Side-chain variants of an antibody Fv directed at a phage tail collar protein

A loop aspartate, its negative charge followed closely in sequence by small serine and glycine residues, marks the site considered here. The target is a phage tail collar domain-containing protein from Pseudomonadaceae, possibly a single domain of it, and the binder is an antibody Fv of 226 residues.

Target sequence: MSKVLEMWEHMPGVEVVYAVSATPPAGWLLCDGSPLTAGTADNLRDLLIANGNPFGVSGADPLLPDRSGESLPYIIKA

Starting design: VH: QVQLVQSGAEVKKPGASVKVSCKAFGTILTFFFIHWVRQAPGQGLEWVGWINPDSGETNYAQKFQGRVTMTRDTSISTAYMELSRLRSDDTAVYYCARSFPTRLRLSIWGQGTMVTVSS VL: DIQMTQSPSSVSASVGDRVTIACRASESIDTALNWYQQRPGKAPQLLIYAASVLASGVPSRFSGSGSGTDFTLTINSLQPEDFATYYCQQEYSLPLTFGGGTKLEIK

Structure prediction before any mutation:
Amino acid sequence: MSKVLEMWEHMPGVEVVYAVSATPPAGWLLCDGSPLTAGTADNLRDLLIANGNPFGVSGADPLLPDRSGESLPYIIKA
Amino acid sequence: QVQLVQSGAEVKKPGASVKVSCKAFGTILTFFFIHWVRQAPGQGLEWVGWINPDSGETNYAQKFQGRVTMTRDTSISTAYMELSRLRSDDTAVYYCARSFPTRLRLSIWGQGTMVTVSS
Amino acid sequence: DIQMTQSPSSVSASVGDRVTIACRASESIDTALNWYQQRPGKAPQLLIYAASVLASGVPSRFSGSGSGTDFTLTINSLQPEDFATYYCQQEYSLPLTFGGGTKLEIK
């Protein structure tokens, strides 16, 4: 694993453009505005909650950013 | 700036077919679903179906099954909807719109194409 | 198919009023509910997604609420540019279905 890839493992919440497809690589989520339920991506979920749910909530679950209006997909490290 | 630009207005007789195009600018067509939504004059919105331009997979509302064909040409960043055996109640503005494959909210819309079916 | 019912079909209001529009789903759709605004002669525009989240660039006088089957769109302090037709749409299951629309008219 490259040094760059190891860095990503320690950076939940990093959001980047993903020019390959709308299917994110393992450890990343598509920024499609989906709710993060407990037990799926809890490092990211806890980070969003700790920062006041900047992309909104559905019930108790923080939402991912929604980048469906952008030119390319965006992915966020889980 | 992402934009969906549709082909011009069409006037058709009953029994004919119409093919409407939707060209994507400032984006990559294959990363998003393209939906078609129609609106008869003075009426509400009606979903016709979607195409996944990457695979060519489609899903049509049952009302249009057997009469609608959605296709794409990725080399010119364009999606198409063809509706056959037209009748007067197919008169409507036809919109293309796009979503991610995973969440079907329609964040970008084309300007609409008026299709008029009259004898 | 999931039926979406909007009420009222039209409403007359004055600038500065608070307006509430209802949308009901025939079965639970959780929060998979979007709202669109369509100004006369224009394409619809996404206004609210996930029942309550404002789309980019949408003024804060708009708000959405609800989950399950009953949803509302509220406009606080109505402005002249809000004169439009509003549609709800469920994305819980295929086929995608829209409400019948609510036309907002200025008194």

Binder residues are labelled HC for the heavy chain or LC for the light chain, and unlabelled residues belong to the target. Numbering runs sequentially along each chain and follows no antibody scheme. All structures and effects on binding are a prediction model's estimates, presumably reasonable but never measured.

At the start, CDR-H1 lies against A19 to S21 and S71 to P73, while CDR-H3 reaches the loops bearing D32 and D66. The light chain meets S58 and D66. Each round alters the best design so far, called the baseline, and is judged against it.

Round 1. Under T to Y at HC position 27 and V to Y at LC position 53, the interface is predicted to become much weaker. HC T27, in CDR-H1, rests on S71 and hydrogen bonds to its backbone, whereas LC V53, in CDR-L2, only grazes F55 and L63. The variant cannot be placed reliably on the target. Either bulky ring might crowd the interface, and this round does not separate them. The starting design remains the baseline.

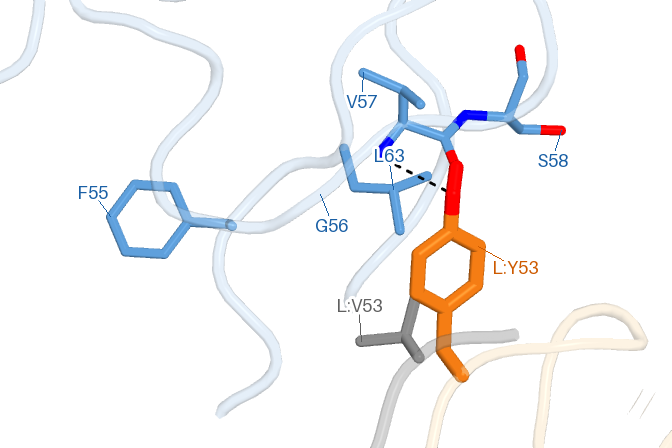
V to Y at LC position 53 near F55, S58 and L63, with the old side chain gray, the new one orange and target residues blue. Dashes in these pictures mark polar contacts in a single prediction; the text goes by what most predictions agree on, which may be fewer bonds.

Round 2. In this model, S to K at HC position 107 with A to M at LC position 50 appears to improve binding. HC S107, in CDR-H3, hydrogen bonds to S68; the lysine gives up those bonds and lies along S68 and G69. In CDR-L2, LC A50 scarcely reaches L63, while methionine packs against both P35 and L63. A longer nonpolar side chain plausibly suits that hydrophobic patch, though neither change can be credited alone. Both enter the baseline.

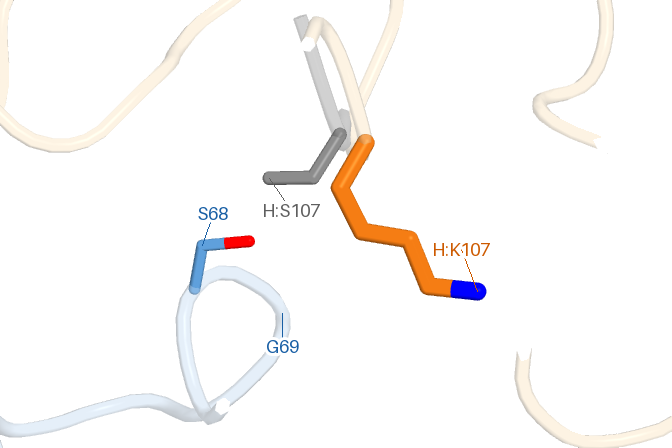
S to K at HC position 107, beside S68 and G69.

Round 3. Introducing R to N at HC position 98 sharply decreases the predicted affinity. From the base of CDR-H3, the arginine hydrogen bonds to the backbone of S68 and E70. With asparagine, no dependable binding arrangement emerges. Its amide can also donate hydrogen bonds, but is probably too short to bridge the same backbone groups. The arginine stays.

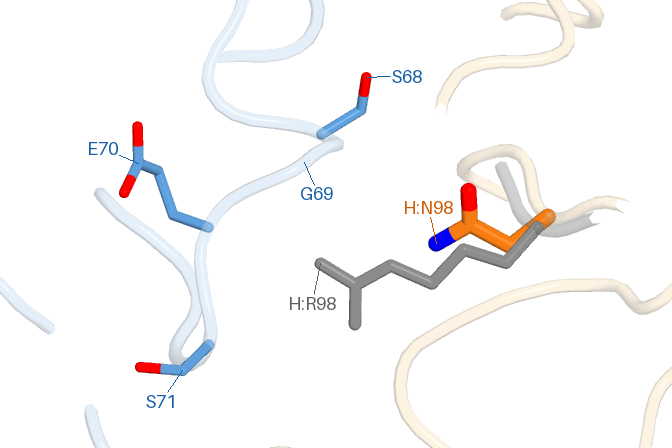
R to N at HC position 98, with the target segment S68 to S71.

Round 4. The change F to P at HC position 100 receives an unfavorable prediction for binding. This CDR-H3 phenylalanine touches L30, D32, R67, S68 and P73, and proline keeps only S68. Elsewhere, HC T102 gains L30, HC K107 trades its S68 contact for a salt bridge with D66, and LC M50 loses L63. These shifts suggest that proline's constrained backbone reshapes the loop at a cost. The change is dropped.

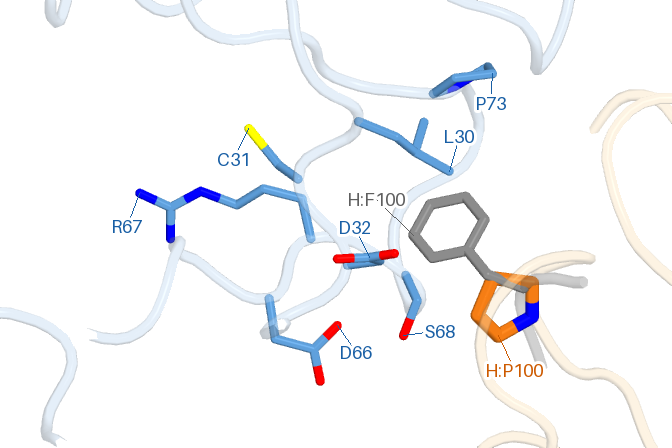
F to P at HC position 100, among L30, D32, R67, S68 and P73.

Round 5. Against the target, the form with T to Y at HC position 27 is predicted to perform far worse than the baseline. Threonine both packs against S71 and bonds to its backbone, whereas the tyrosine variant finds no convincing placement. This close approach seems to suit a small polar residue, and the same change could account for round 1 without any contribution from LC position 53. Threonine is retained.

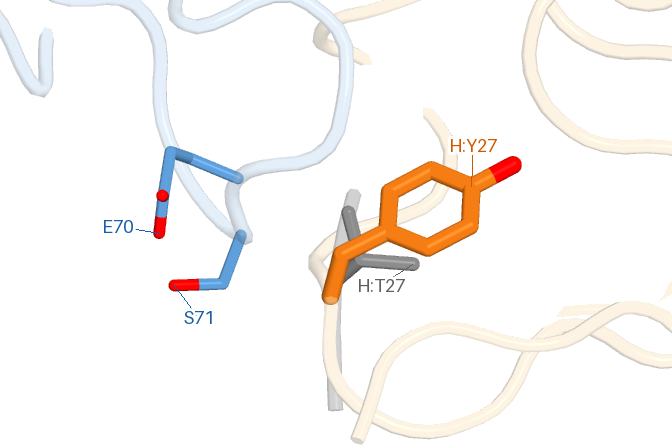
T to Y at HC position 27, next to E70 and S71.

Round 6. If the binder takes F to G at HC position 100 and A to D at LC position 32, it is expected to bind more strongly. Glycine surrenders the ring's broad contacts and only brushes S68. HC F32, in CDR-H1, now settles against S68, S71 and L72, while HC K107 leaves S68. LC position 32, in CDR-L1, has no lasting target contact in either form. Glycine may allow a fit that proline does not, although the two changes are not tested separately. Both are carried forward.

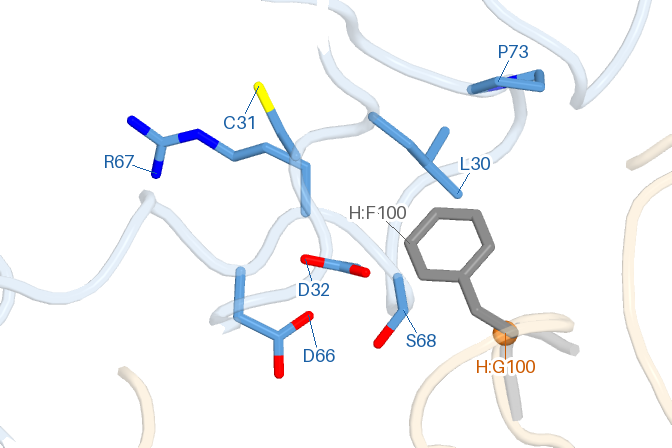
F to G at HC position 100, with target residues L30, D32, S68 and P73.

Round 7. Under F to T at HC position 31 and R to Y at HC position 98, the modelled interface becomes far weaker. HC F31, in CDR-H1, spans A19, V20, S21, L72 and P73, a largely nonpolar surface that threonine is probably too small to cover. The second change removes the arginine that bonds to S68 and E70. The resulting complex is too uncertain to interpret, the loss cannot be apportioned, and neither change is kept.

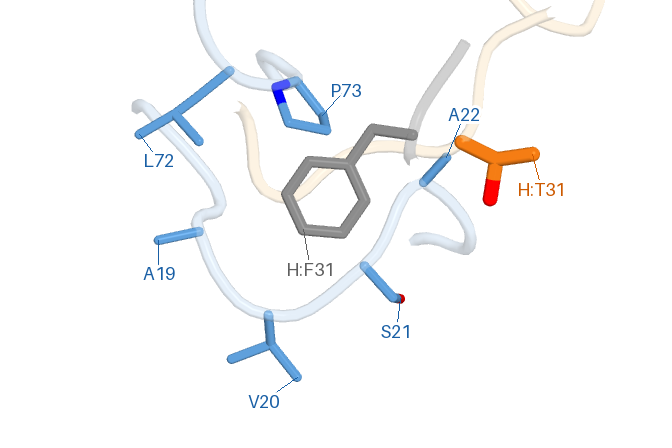
F to T at HC position 31, superimposed on the earlier design's pose, near A19 to A22, L72 and P73.

Round 8. In this model, K to D at HC position 107 with Y to P at LC position 49 appears to leave the binder much worse at binding. In the current baseline, HC K107 forms a salt bridge with D66, bonds to its backbone and touches G69. The framework residue LC Y49 also leans on D66. The variant has no well-defined position on the target. Aspartate may repel D66, and proline may distort the framework as well as removing a ring. Both are discarded.

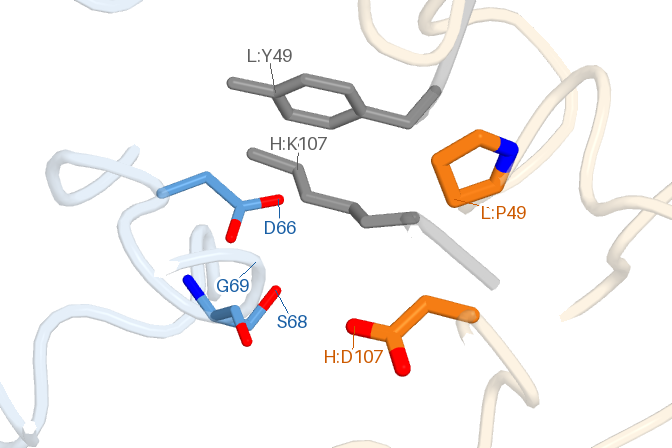
K to D at HC position 107 and Y to P at LC position 49, around D66, S68 and G69.

Round 9. Introducing T to K at HC position 102 and K to G at HC position 107 greatly lowers the computed affinity. The original CDR-H3 residues engage different aspartates, HC T102 hydrogen bonding to D32 and HC K107 pairing with D66. The new contacts cannot be assigned with confidence. A lysine near D32 might seem complementary, but this combination suggests that positive charge cannot be moved freely along the loop. The baseline stands.

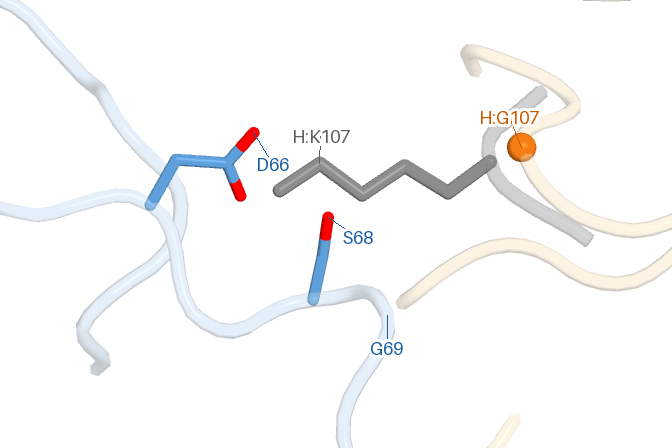
K to G at HC position 107, near D66, S68 and G69.

Round 10. For R to Y at HC position 98 with K to F at HC position 107, the predicted effect on binding is strongly unfavorable. The two basic side chains hydrogen bond to the target backbone, the arginine at S68 and E70 and the lysine at D66. Their aromatic replacements yield no trustworthy complex. Rigid, uncharged rings presumably cannot reproduce this polar network, though their separate costs are unknown. Neither is adopted.

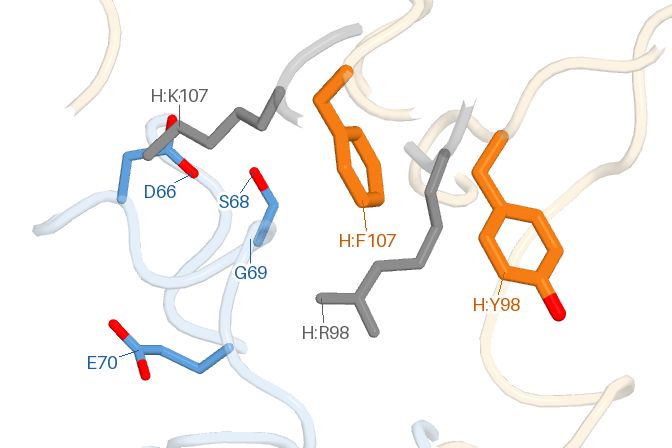
K to F at HC position 107 and R to Y at HC position 98, with D66 and S68 to E70.

Round 11. The form with R to Q at HC position 105 performs far below the baseline in the prediction. This CDR-H3 arginine links two target loops, bonding to the backbone of D32 and forming a salt bridge with D66. Glutamine offers only a hydrogen bond to D66. HC R103 also loses its bond to S34, and HC K107 loses its bond to the D66 backbone while regaining S68. The neutral amide probably lacks the charge and reach to hold both loops, and arginine remains.

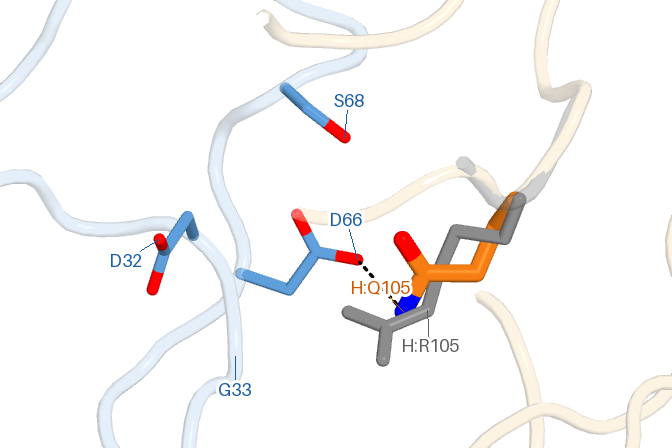
R to Q at HC position 105, with D32, G33, D66 and S68.

Round 12. If the binder carries L to H at HC position 104, it is predicted to bind more strongly. Neither residue makes a persistent contact with the target from this CDR-H3 position, so the contacts do not explain the gain. An indirect effect on the loop between HC R103 and HC R105 is possible. The histidine joins the baseline.

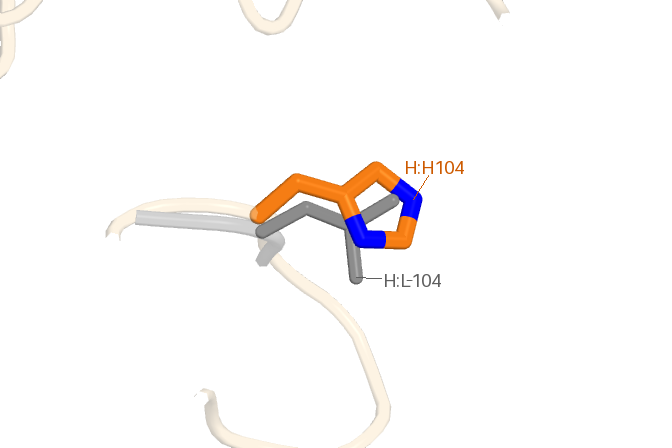
L to H at HC position 104, with no target residue near enough to be drawn.

Round 13. Under F to L at HC position 32, the interface is expected to weaken greatly. The phenylalanine lies against S68, S71 and L72, whereas leucine holds no steady contact. Its CDR-H1 neighbors also slip, HC I28 losing L72 and HC F31 losing A19, although HC K107 picks up S68. Hydrophobicity alone seems insufficient here, and the larger, flat ring may help seat the whole loop. Phenylalanine is kept.

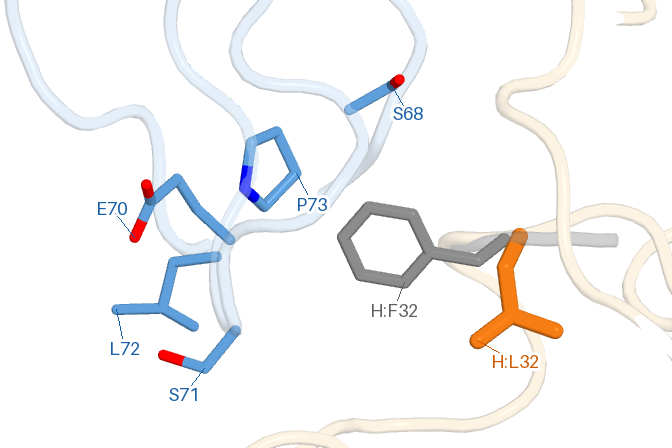
F to L at HC position 32, beside S68, S71 and L72.

Round 14. In this model, R to H at HC position 98 appears to leave binding much poorer. Histidine preserves the hydrogen bond to the S68 backbone but not that to E70. HC K107 gains S68, while HC I28 loses L72, HC F31 loses A19 and HC F32 loses S71. As with asparagine, a shorter donor seems unable to replace arginine, whose hold may also keep CDR-H1 aligned. The change is set aside.

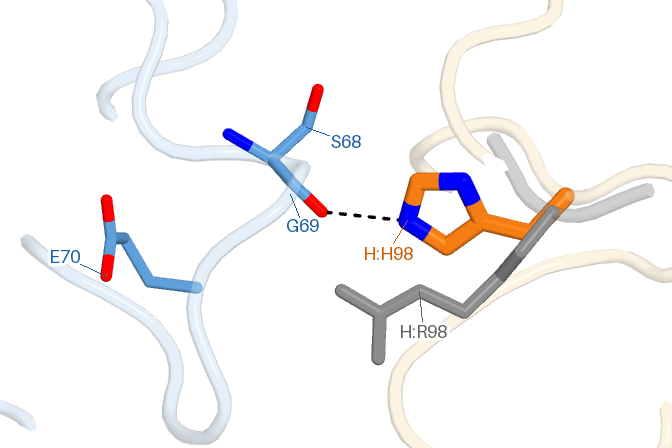
R to H at HC position 98, facing S68, G69 and E70.

Round 15. Introducing R to L at HC position 98 and I to P at HC position 108 steeply reduces the expected affinity. Leucine's side chain cannot supply arginine's hydrogen bonds to S68 and E70. HC I108 only skims G69, but proline could strain the end of CDR-H3. No credible bound structure results. The single changes at HC position 98 suggest that losing arginine would suffice, leaving proline's role unresolved. The baseline is unchanged.

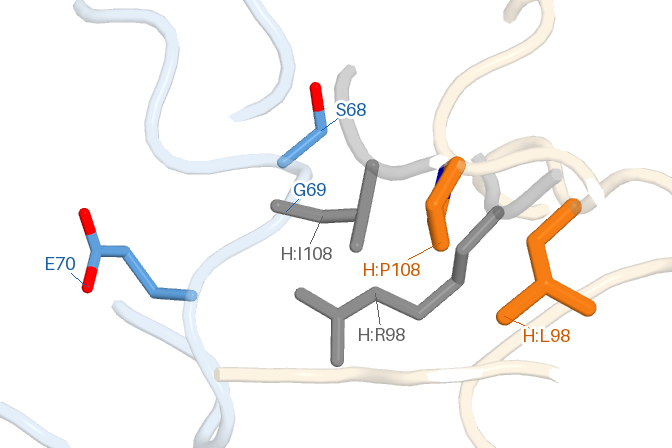
R to L at HC position 98 and I to P at HC position 108, near S68 to E70.

Round 16. Evaluated together, R to I at HC position 103 and R to F at HC position 105 are computed to be highly unfavorable for binding. Packing at HC position 103 shifts from D32 to S34. HC F105 rests on D66 without the salt bridge or the bond to the D32 backbone. HC K107 also loses its backbone bond to D66, while HC I108 closes on G69. Nonpolar contact appears a poor substitute for positive charge on this acidic surface, and the pair is rejected.

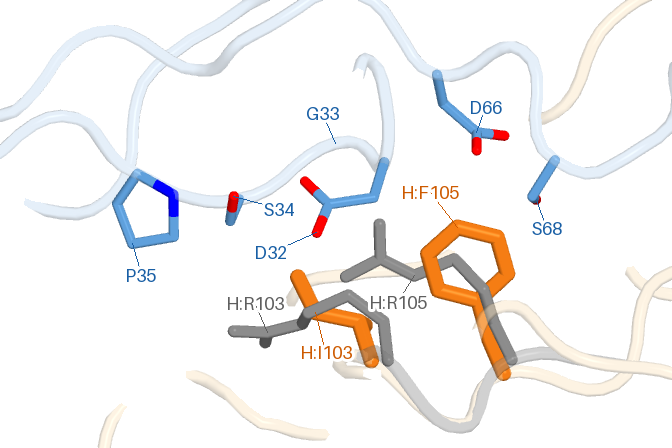
R to F at HC position 105 and R to I at HC position 103, with D32, S34 and D66.

Round 17. Against the target, the form with R to K at HC position 105 and K to S at HC position 107 is predicted to fare far worse than the baseline. HC K105 retains the D32 backbone bond and the D66 salt bridge, and also packs against D66. HC S107 loses D66 altogether and makes only glancing contact with S68 and G69. HC F32 loses S68 as HC I108 gains G69. The contacts point toward HC position 107, but do not establish that lysine is harmless at HC position 105. Neither change is retained.

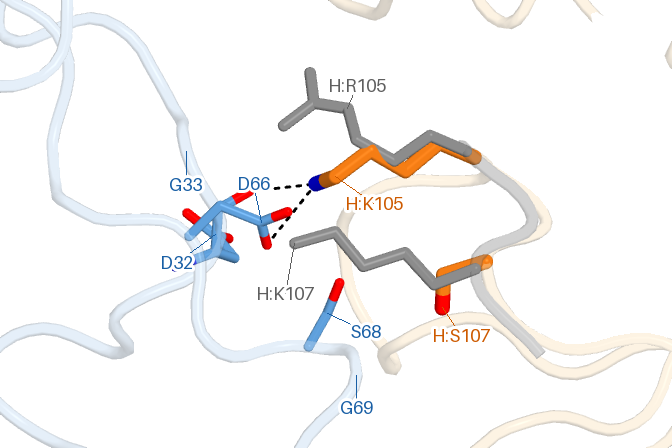
R to K at HC position 105 and K to S at HC position 107, among D32, D66, S68 and G69.

The best design of the series is the baseline set in round 12, which ranks far above the start and has a confidently predicted interface. It carries F to G at HC position 100, L to H at HC position 104, S to K at HC position 107, A to D at LC position 32 and A to M at LC position 50.

Final design: VH: QVQLVQSGAEVKKPGASVKVSCKAFGTILTFFFIHWVRQAPGQGLEWVGWINPDSGETNYAQKFQGRVTMTRDTSISTAYMELSRLRSDDTAVYYCARSGPTRHRLKIWGQGTMVTVSS VL: DIQMTQSPSSVSASVGDRVTIACRASESIDTDLNWYQQRPGKAPQLLIYMASVLASGVPSRFSGSGSGTDFTLTINSLQPEDFATYYCQQEYSLPLTFGGGTKLEIK

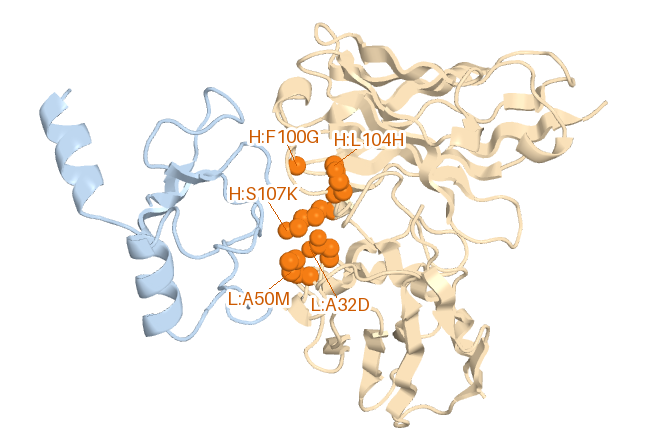
The whole final complex, with the target pale blue, the binder pale orange and side chains that differ from the start as orange spheres.

The predictions favor a binder that meets the target's aspartates and exposed backbone with long, basic side chains. HC R98 holds the backbone of S68 and E70, HC R105 bridges D32 and D66, and HC K107 adds a further charge at D66, while HC T102 hydrogen bonds to D32. In CDR-H1 they favor a small polar residue at HC position 27 and phenylalanine at HC position 32, and probably also at HC position 31, against the surface around L72.

Glycine at HC position 100, methionine at LC position 50 and aspartate at LC position 32 are supported only as members of paired changes, as is HC K107. Histidine at HC position 104 is favored alone, without a direct contact. The predictions argue against tyrosine at HC position 27, leucine at HC position 32, proline at HC position 100, replacing HC R98, and removing or reversing the positive charges that face D66.